Nanobody variants against the BrnA antitoxin

The target is the BrnA antitoxin of a type II toxin-antitoxin system from Aquamicrobium.

Target sequence: MRGKRFSVVLDPTNLWTVWDGEEETPAVFGDRVLCSLSESEACSACDVLNAIDERRRWRRPQPVSQEGLRMENVLDPEVIAKFKATGPGWQSRINEVLRAAKL

Starting nanobody, numbered sequentially along the chain: QLQLVESGGGLVQPGGSLRLSCEASGFTVSKRFMGWYRQAPGKQRELVAFISKRGKTWYADSVKGRFTISRDNAKNTVYLQMNSLRPEDTAIYYCATLLPVSPGSDEEYLYWGKGTPVTVSS

Co-folded model of the target and the binder:
Amino acid sequence: MRGKRFSVVLDPTNLWTVWDGEEETPAVFGDRVLCSLSESEACSACDVLNAIDERRRWRRPQPVSQEGLRMENVLDPEVIAKFKATGPGWQSRINEVLRAAKL
Amino acid sequence: QLQLVESGGGLVQPGGSLRLSCEASGFTVSKRFMGWYRQAPGKQRELVAFISKRGKTWYADSVKGRFTISRDNAKNTVYLQMNSLRPEDTAIYYCATLLPVSPGSDEEYLYWGKGTPVTVSS
């Protein structure tokens, strides 16, 4: 069983960073670095990024249109629920994570 | 014992330049993530630039095109060249890396130096 690519690390101000273990840097999604987050935000983002990375290893790339993929049809309900808990804009955050993912 | 010592801060006029230095002890800068954070009065500390173990760089949008991170392996030092400085760049600048929670641990945490102050005003 393969170890997870993404983890969370604590900073001295008690905020959290999503760490990319493959790049050995803070996780970067588009122009956004995932640092200075609450614990719940960091853990939720970390879980989604790991889920995307795990699927990258097991699925073939396919042409993607907005009509061809729906988040609720692709992601586990628990993952969707965790993103919803991050508050308004959660769907855009999923889209940005998917856009930056290496496939 | 791991240490990060920042220097090179000071008072500069808008449009000016400064070069910050971060000298590391206890580890090699070329083999680790190194980052520059800043904290303005009344604000959270924010990451402004980093350089990865492999030399990949990243910059926050607010500094992109004006700041350059680099390292000098012979001096075990990381630099932040700051050009075209603006009043909103006024902050304490901190150098950072990851440290293990304990010797040999797989768990790591962010560690910052004491910082070097930068003031940009006319």

Every effect on binding here is read from computed structures and computed assessments of their interfaces, and none is measured.

1. With F33I+Y109L, predicted binding goes down sharply. In the starting binder, F33 in CDR1 rests against target W19 and P26, while Y109 in CDR3 only grazes target L10. The variant has no reliable pose. Losing a flat ring that suits tryptophan and proline is a plausible cause, but the two mutations cannot be separated. The start remains the baseline.

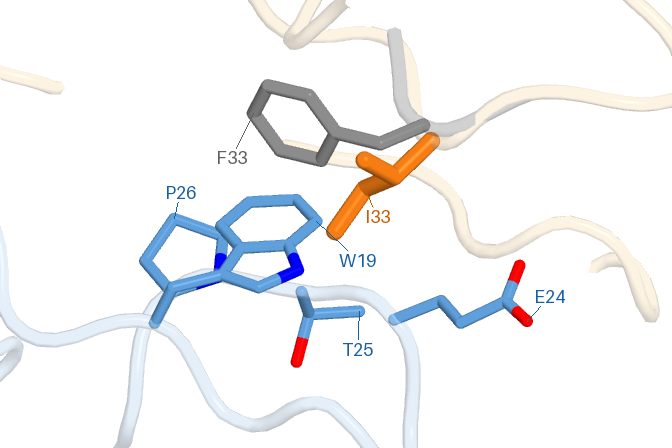
F33I laid onto the earlier pose, with the old side chain gray, the new one orange, and target W19, E24, T25 and P26 blue. These views use one predicted model apiece and draw its polar contacts as dashes; the description keeps to bonds found in a majority of the models.

2. Once K53N is made, the nanobody is predicted to bind more loosely. K53 in CDR2 lies against target E24 and forms a salt bridge with it. Asparagine keeps the contact and makes a hydrogen bond, but a neutral amide is probably a poorer partner for the carboxylate. K53 stays.

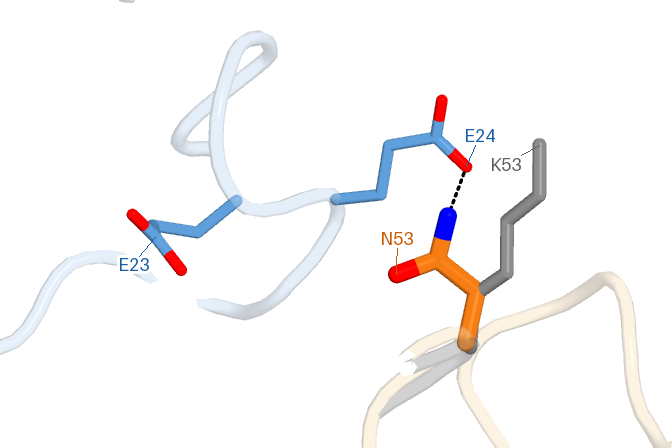
K53N beside target E23 and E24.

3. With K56Y installed, expect an inferior binder. K56 in CDR2 has no consistent contact with the target, yet the tyrosine variant cannot be placed with confidence. The contacts don't explain the loss, and the mutation is dropped.

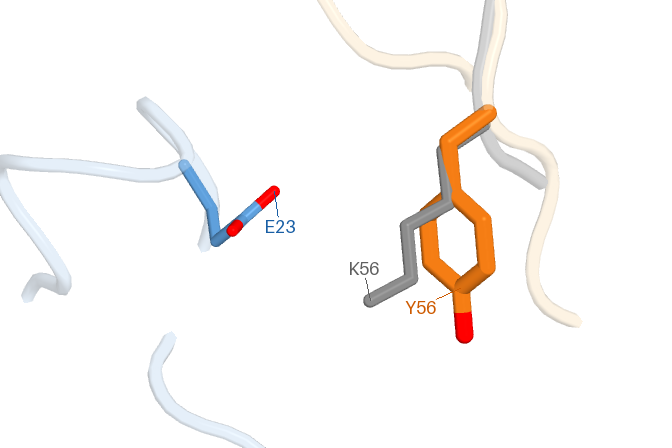
K56Y with target E23.

4. What T28A+Y109T does to predicted binding is raise it. Binder position 28 in CDR1 makes no lasting contact before or after. In CDR3, Y109 only brushes target L10, whereas T109 hydrogen-bonds to its backbone. A short hydroxyl side chain may reach that backbone more easily, though neither mutation is tested alone. Both enter the baseline.

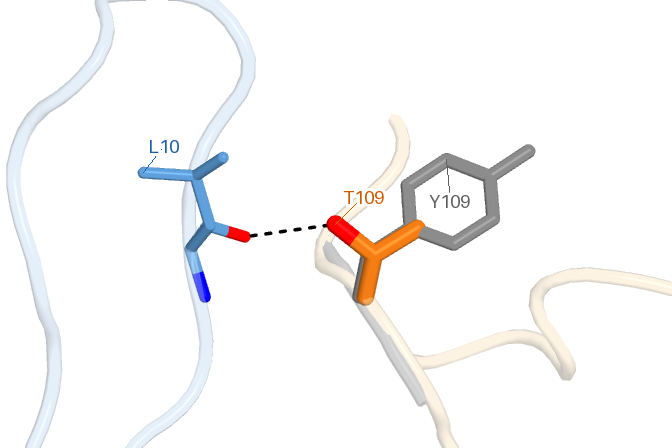
Y109T beside target L10.

5. Given R54Y, the nanobody is expected to bind about as before. R54 in CDR2 skims target E22 and E23, and tyrosine skims those plus E24. Neither is closely engaged, which may be why the swap matters little. The baseline keeps R54.

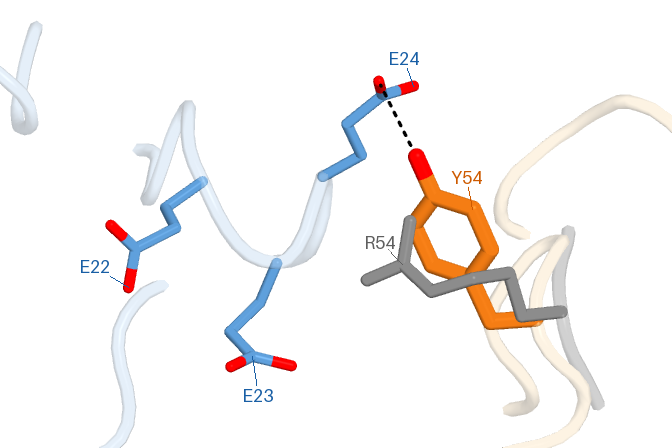
R54Y near target E22, E23 and E24.

6. R54K+L110N makes for a weaker predicted binder and is set aside. K54 stays as peripheral as the arginine. L110 in CDR3 lies against target V9 and D11 and shares a main-chain hydrogen bond with L10; N110 still bonds to that backbone but leans on target P12. Binder Y37 and L98 also gain contact with P12, while binder K53 loses its packing against target E24. This rearrangement may be the cost, although R54K could contribute.

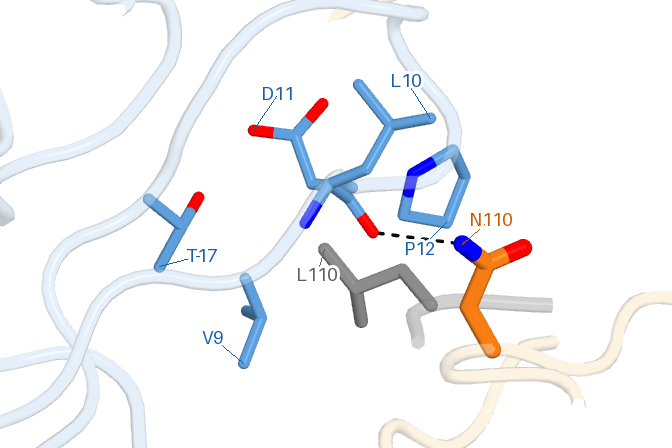
L110N among target V9, L10, D11, P12 and T17.

7. With T109D, computed binding falls steeply. T109 hydrogen-bonds to the backbone of target L10, while the aspartate variant finds no dependable pose. A carboxylate cannot donate a hydrogen bond as threonine can, and its charge may be unwelcome near target D11. T109 stays.

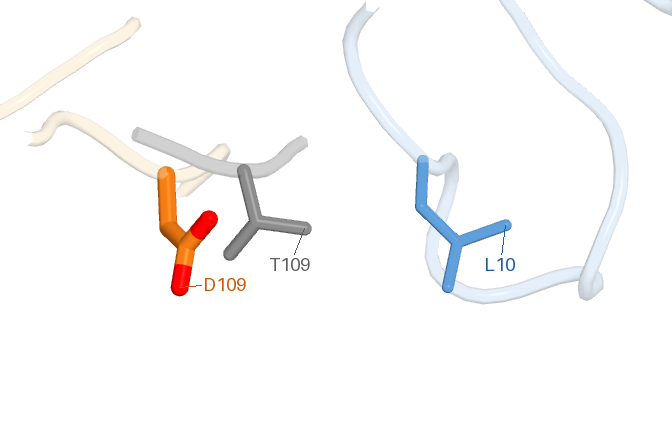
T109D beside target L10.

8. Once S52R+W58S is introduced, the modelled nanobody binds far more loosely. In the baseline's CDR2, S52 lightly touches target E23 and T25, and W58 covers target V33. The variant has no trustworthy pose and is discarded. Lost hydrophobic cover, crowding by arginine, or both could be responsible.

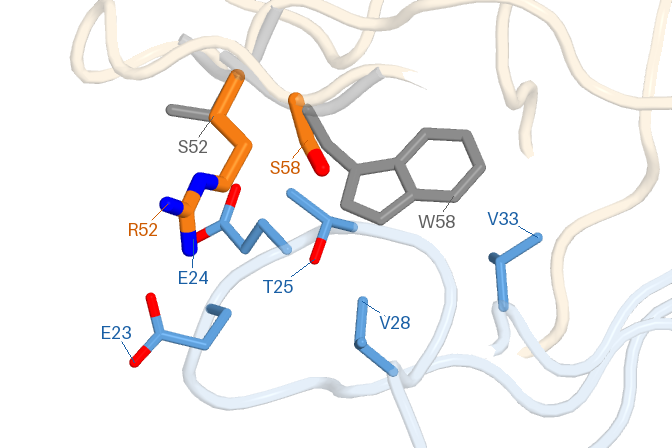
S52R+W58S laid onto the earlier pose, with target E23, E24, T25, V28 and V33.

9. With F33S in place, the prediction is a much poorer binder. F33 sits against target W19 and P26, and with serine no convincing pose emerges. This single mutation shows that the position matters, probably because a small polar group cannot replace the ring's broad surface. F33 stays.

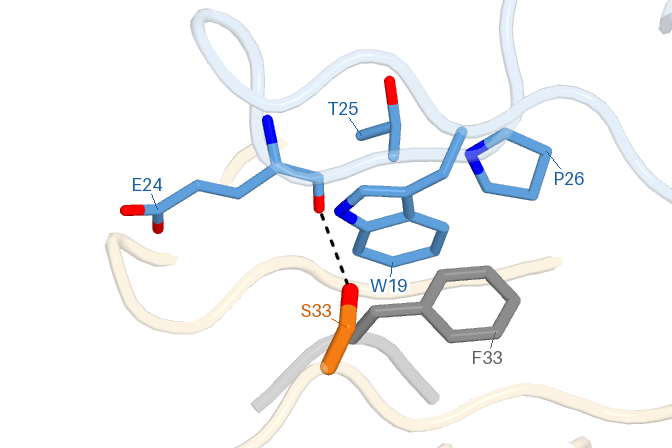
F33S with target W19, E24, T25 and P26.

10. L98Y sends predicted binding up. L98 in CDR3 contacts V9 and W19 on the target's strands. Tyrosine keeps both and adds hydrogen bonds to target D11 and T17, so it appears to suit a hydrophobic patch with a polar rim. Elsewhere, binder R54 and W58 gain bonds to the backbones of target E22 and D31, respectively, while binder F33 loses target W19. Y98 joins the baseline.

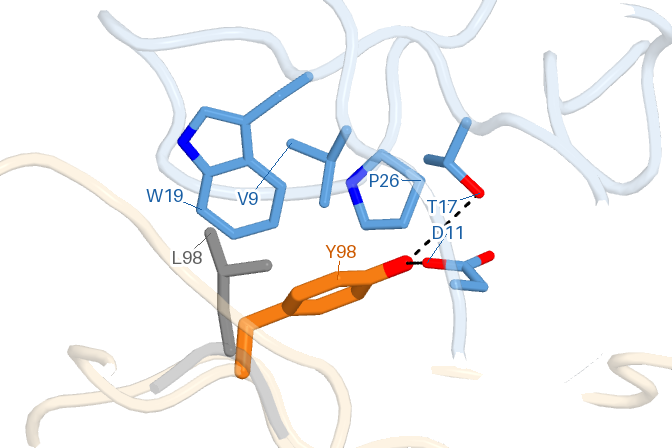
L98Y among target V9, D11, T17, W19 and P26.

11. Carrying R54H, the nanobody is predicted to hold the target about as well as before. R54 now bonds to the backbone of target E22 and forms a salt bridge with E23, whereas histidine merely grazes E23. These loop interactions seem to contribute little, perhaps because water competes for them. The baseline is unchanged.

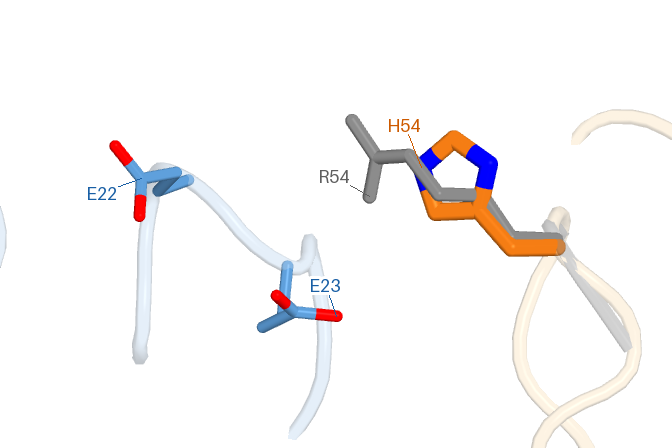
R54H near target E22 and E23.

12. With F50W installed, expect a far inferior binder. F50 in CDR2 fits against target T25 and V28. Tryptophan keeps only T25, and binder W58 loses V28 as well. The larger ring probably disturbs a close fit shared with its neighbour, so F50 stays.

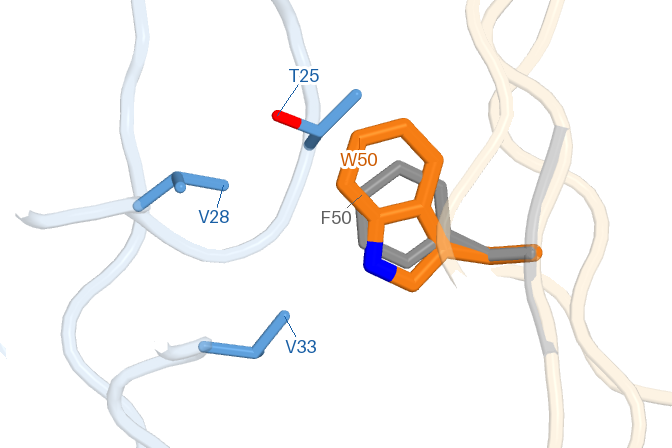
F50W with target T25, V28 and V33, the old binder laid onto the new pose.

13. Under F33Y+L110S, modelled binding drops a long way. Y33 keeps the contacts with target T25 and P26 and adds W19. L110 rests on target D11 and P12, which serine hardly reaches, and binder Y98 loses its hydrogen bond to D11. The contacts point toward L110S, but they don't clear F33Y. Neither is kept.

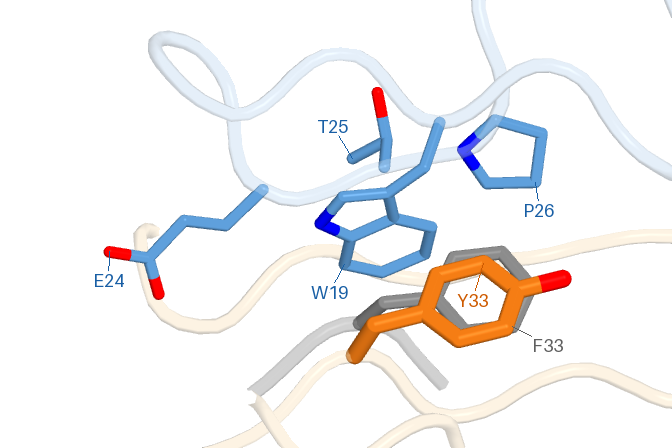
F33Y with target W19, E24, T25 and P26.

14. Once E108K is made, the nanobody is predicted to bind more tightly. E108 in CDR3 scarcely meets target V9, while lysine lies against target W19. Its long chain and positive charge can both suit an indole ring, and the charge reversal may also help on this acidic surface. K108 goes into the baseline.

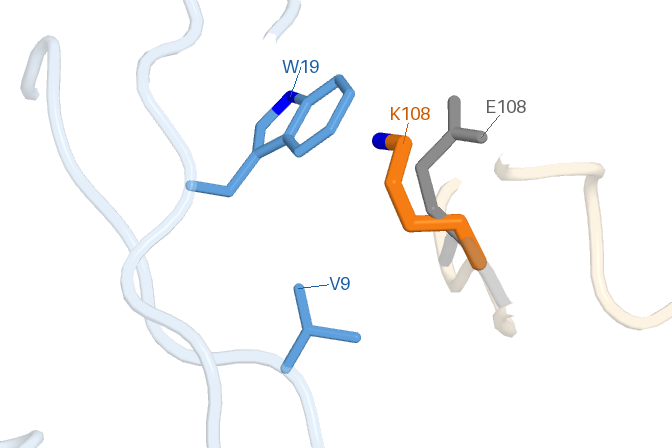
E108K beside target V9 and W19.

15. Y98L+S102G yields a poorer binder in the prediction. Leucine retains target V9 and W19 but gives up the hydrogen bonds to D11 and T17, and binder K108 comes off W19. Binder position 102 in CDR3 has no stable contact either way, which makes Y98L the likelier cause. The baseline stands.

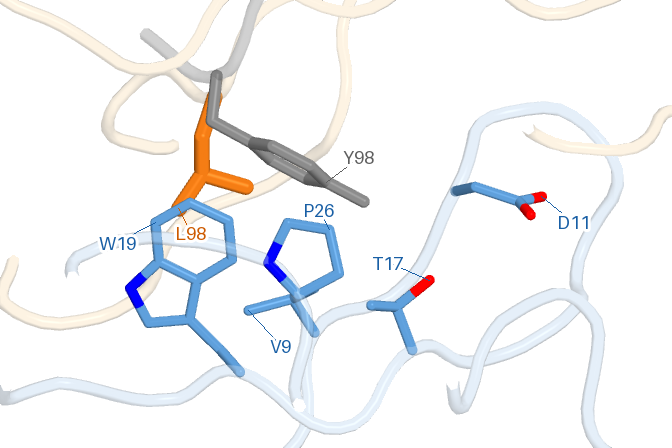
Y98L, from the double mutant, with target V9, D11, T17, W19 and P26.

16. With Y98L alone, predicted binding goes down, so the loss doesn't require S102G. The bonds to target D11 and T17 disappear again, as does binder K108's contact with target W19. Binder F33 regains W19, apparently without making up the difference. Y98 stays.

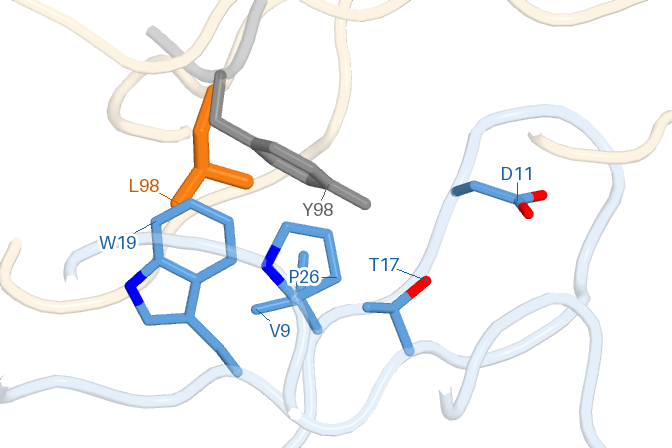
Y98L alone, with target V9, D11, T17, W19 and P26.

17. Given F50T, the nanobody is expected to bind much more loosely. Threonine loses the ring's contacts with target T25 and V28 and only brushes V33. The pose shifts: binder K53 picks up a salt bridge to target E23, and framework L47 leaves target V33. Together with step 12, this suggests a space sized for phenylalanine, which the baseline keeps.

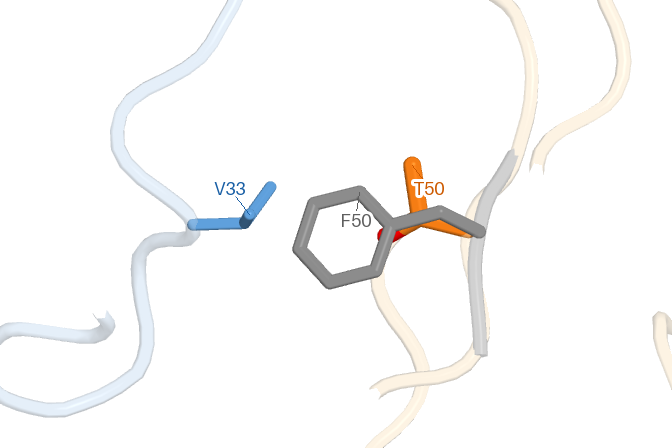
F50T with target V33, the old binder laid onto the new pose.

18. With S52V+Y98K in place, the computed result is a much weaker binder. V52 settles against target T25, which serine barely reaches. K98 still contacts target V9 and W19 but lacks tyrosine's bonds to D11 and T17, and binder W58 and K108 also lose contacts. Putting a charge on a hydrophobic patch may be costly, though valine could share the blame. Both are dropped.

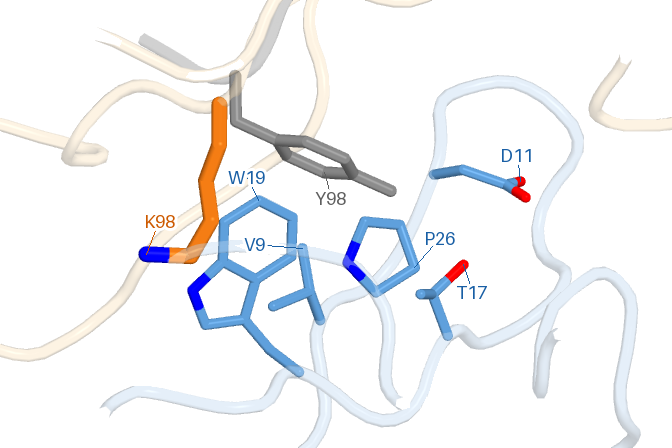
Y98K among target V9, D11, T17, W19 and P26.

19. What L110R does to predicted binding is lower it sharply. Arginine keeps leucine's contacts with target D11 and P12 and adds hydrogen bonds to the backbones of L10 and D11. However, binder Y98 loses its bonds to target D11 and T17, and binder W58 leaves target V28. The new bonds seem to displace more valuable interactions, so L110 stays.

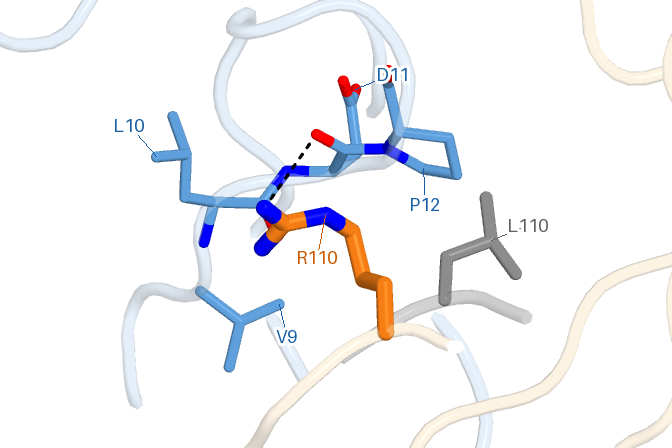
L110R with target V9, L10, D11 and P12.

The best design overall is the baseline from step 14, carrying T28A+L98Y+E108K+Y109T. It is predicted to bind far better than the start, with moderate confidence in the modelled interface.

Final sequence: QLQLVESGGGLVQPGGSLRLSCEASGFAVSKRFMGWYRQAPGKQRELVAFISKRGKTWYADSVKGRFTISRDNAKNTVYLQMNSLRPEDTAIYYCATYLPVSPGSDEKTLYWGKGTPVTVSS

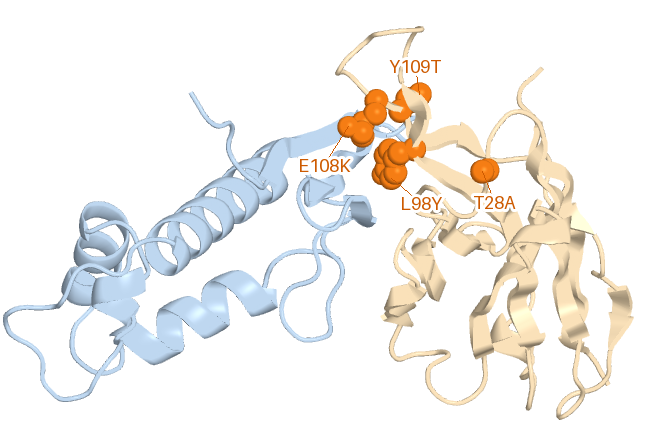
The final complex, with the target pale blue, the binder pale orange, and side chains that differ from the start as orange spheres.

On the target's strand face, the predictions favor a tyrosine at binder position 98, covering target V9 and W19 while bonding to D11 and T17. Around it they favor lysine at 108 against target W19 and leucine at 110 against target D11 and P12. Threonine is the preferred residue at binder position 109, although its benefit is seen only alongside T28A.

Along target T25 to V33, they favor the binder's existing aromatics: F33, F50 and probably W58, which is changed only as part of a pair. At the target's acidic E22 to E24 stretch, binder K53 does better than a neutral amide, while position 54 tolerates tyrosine or histidine.

The predictions argue against shrinking binder F33, resizing F50, or placing aspartate at 109 or tyrosine at 56. Every variant with a polar or charged residue at 110 also fares worse. An added contact is therefore worth checking against what its neighbours lose, especially the hydrogen bonds of binder Y98.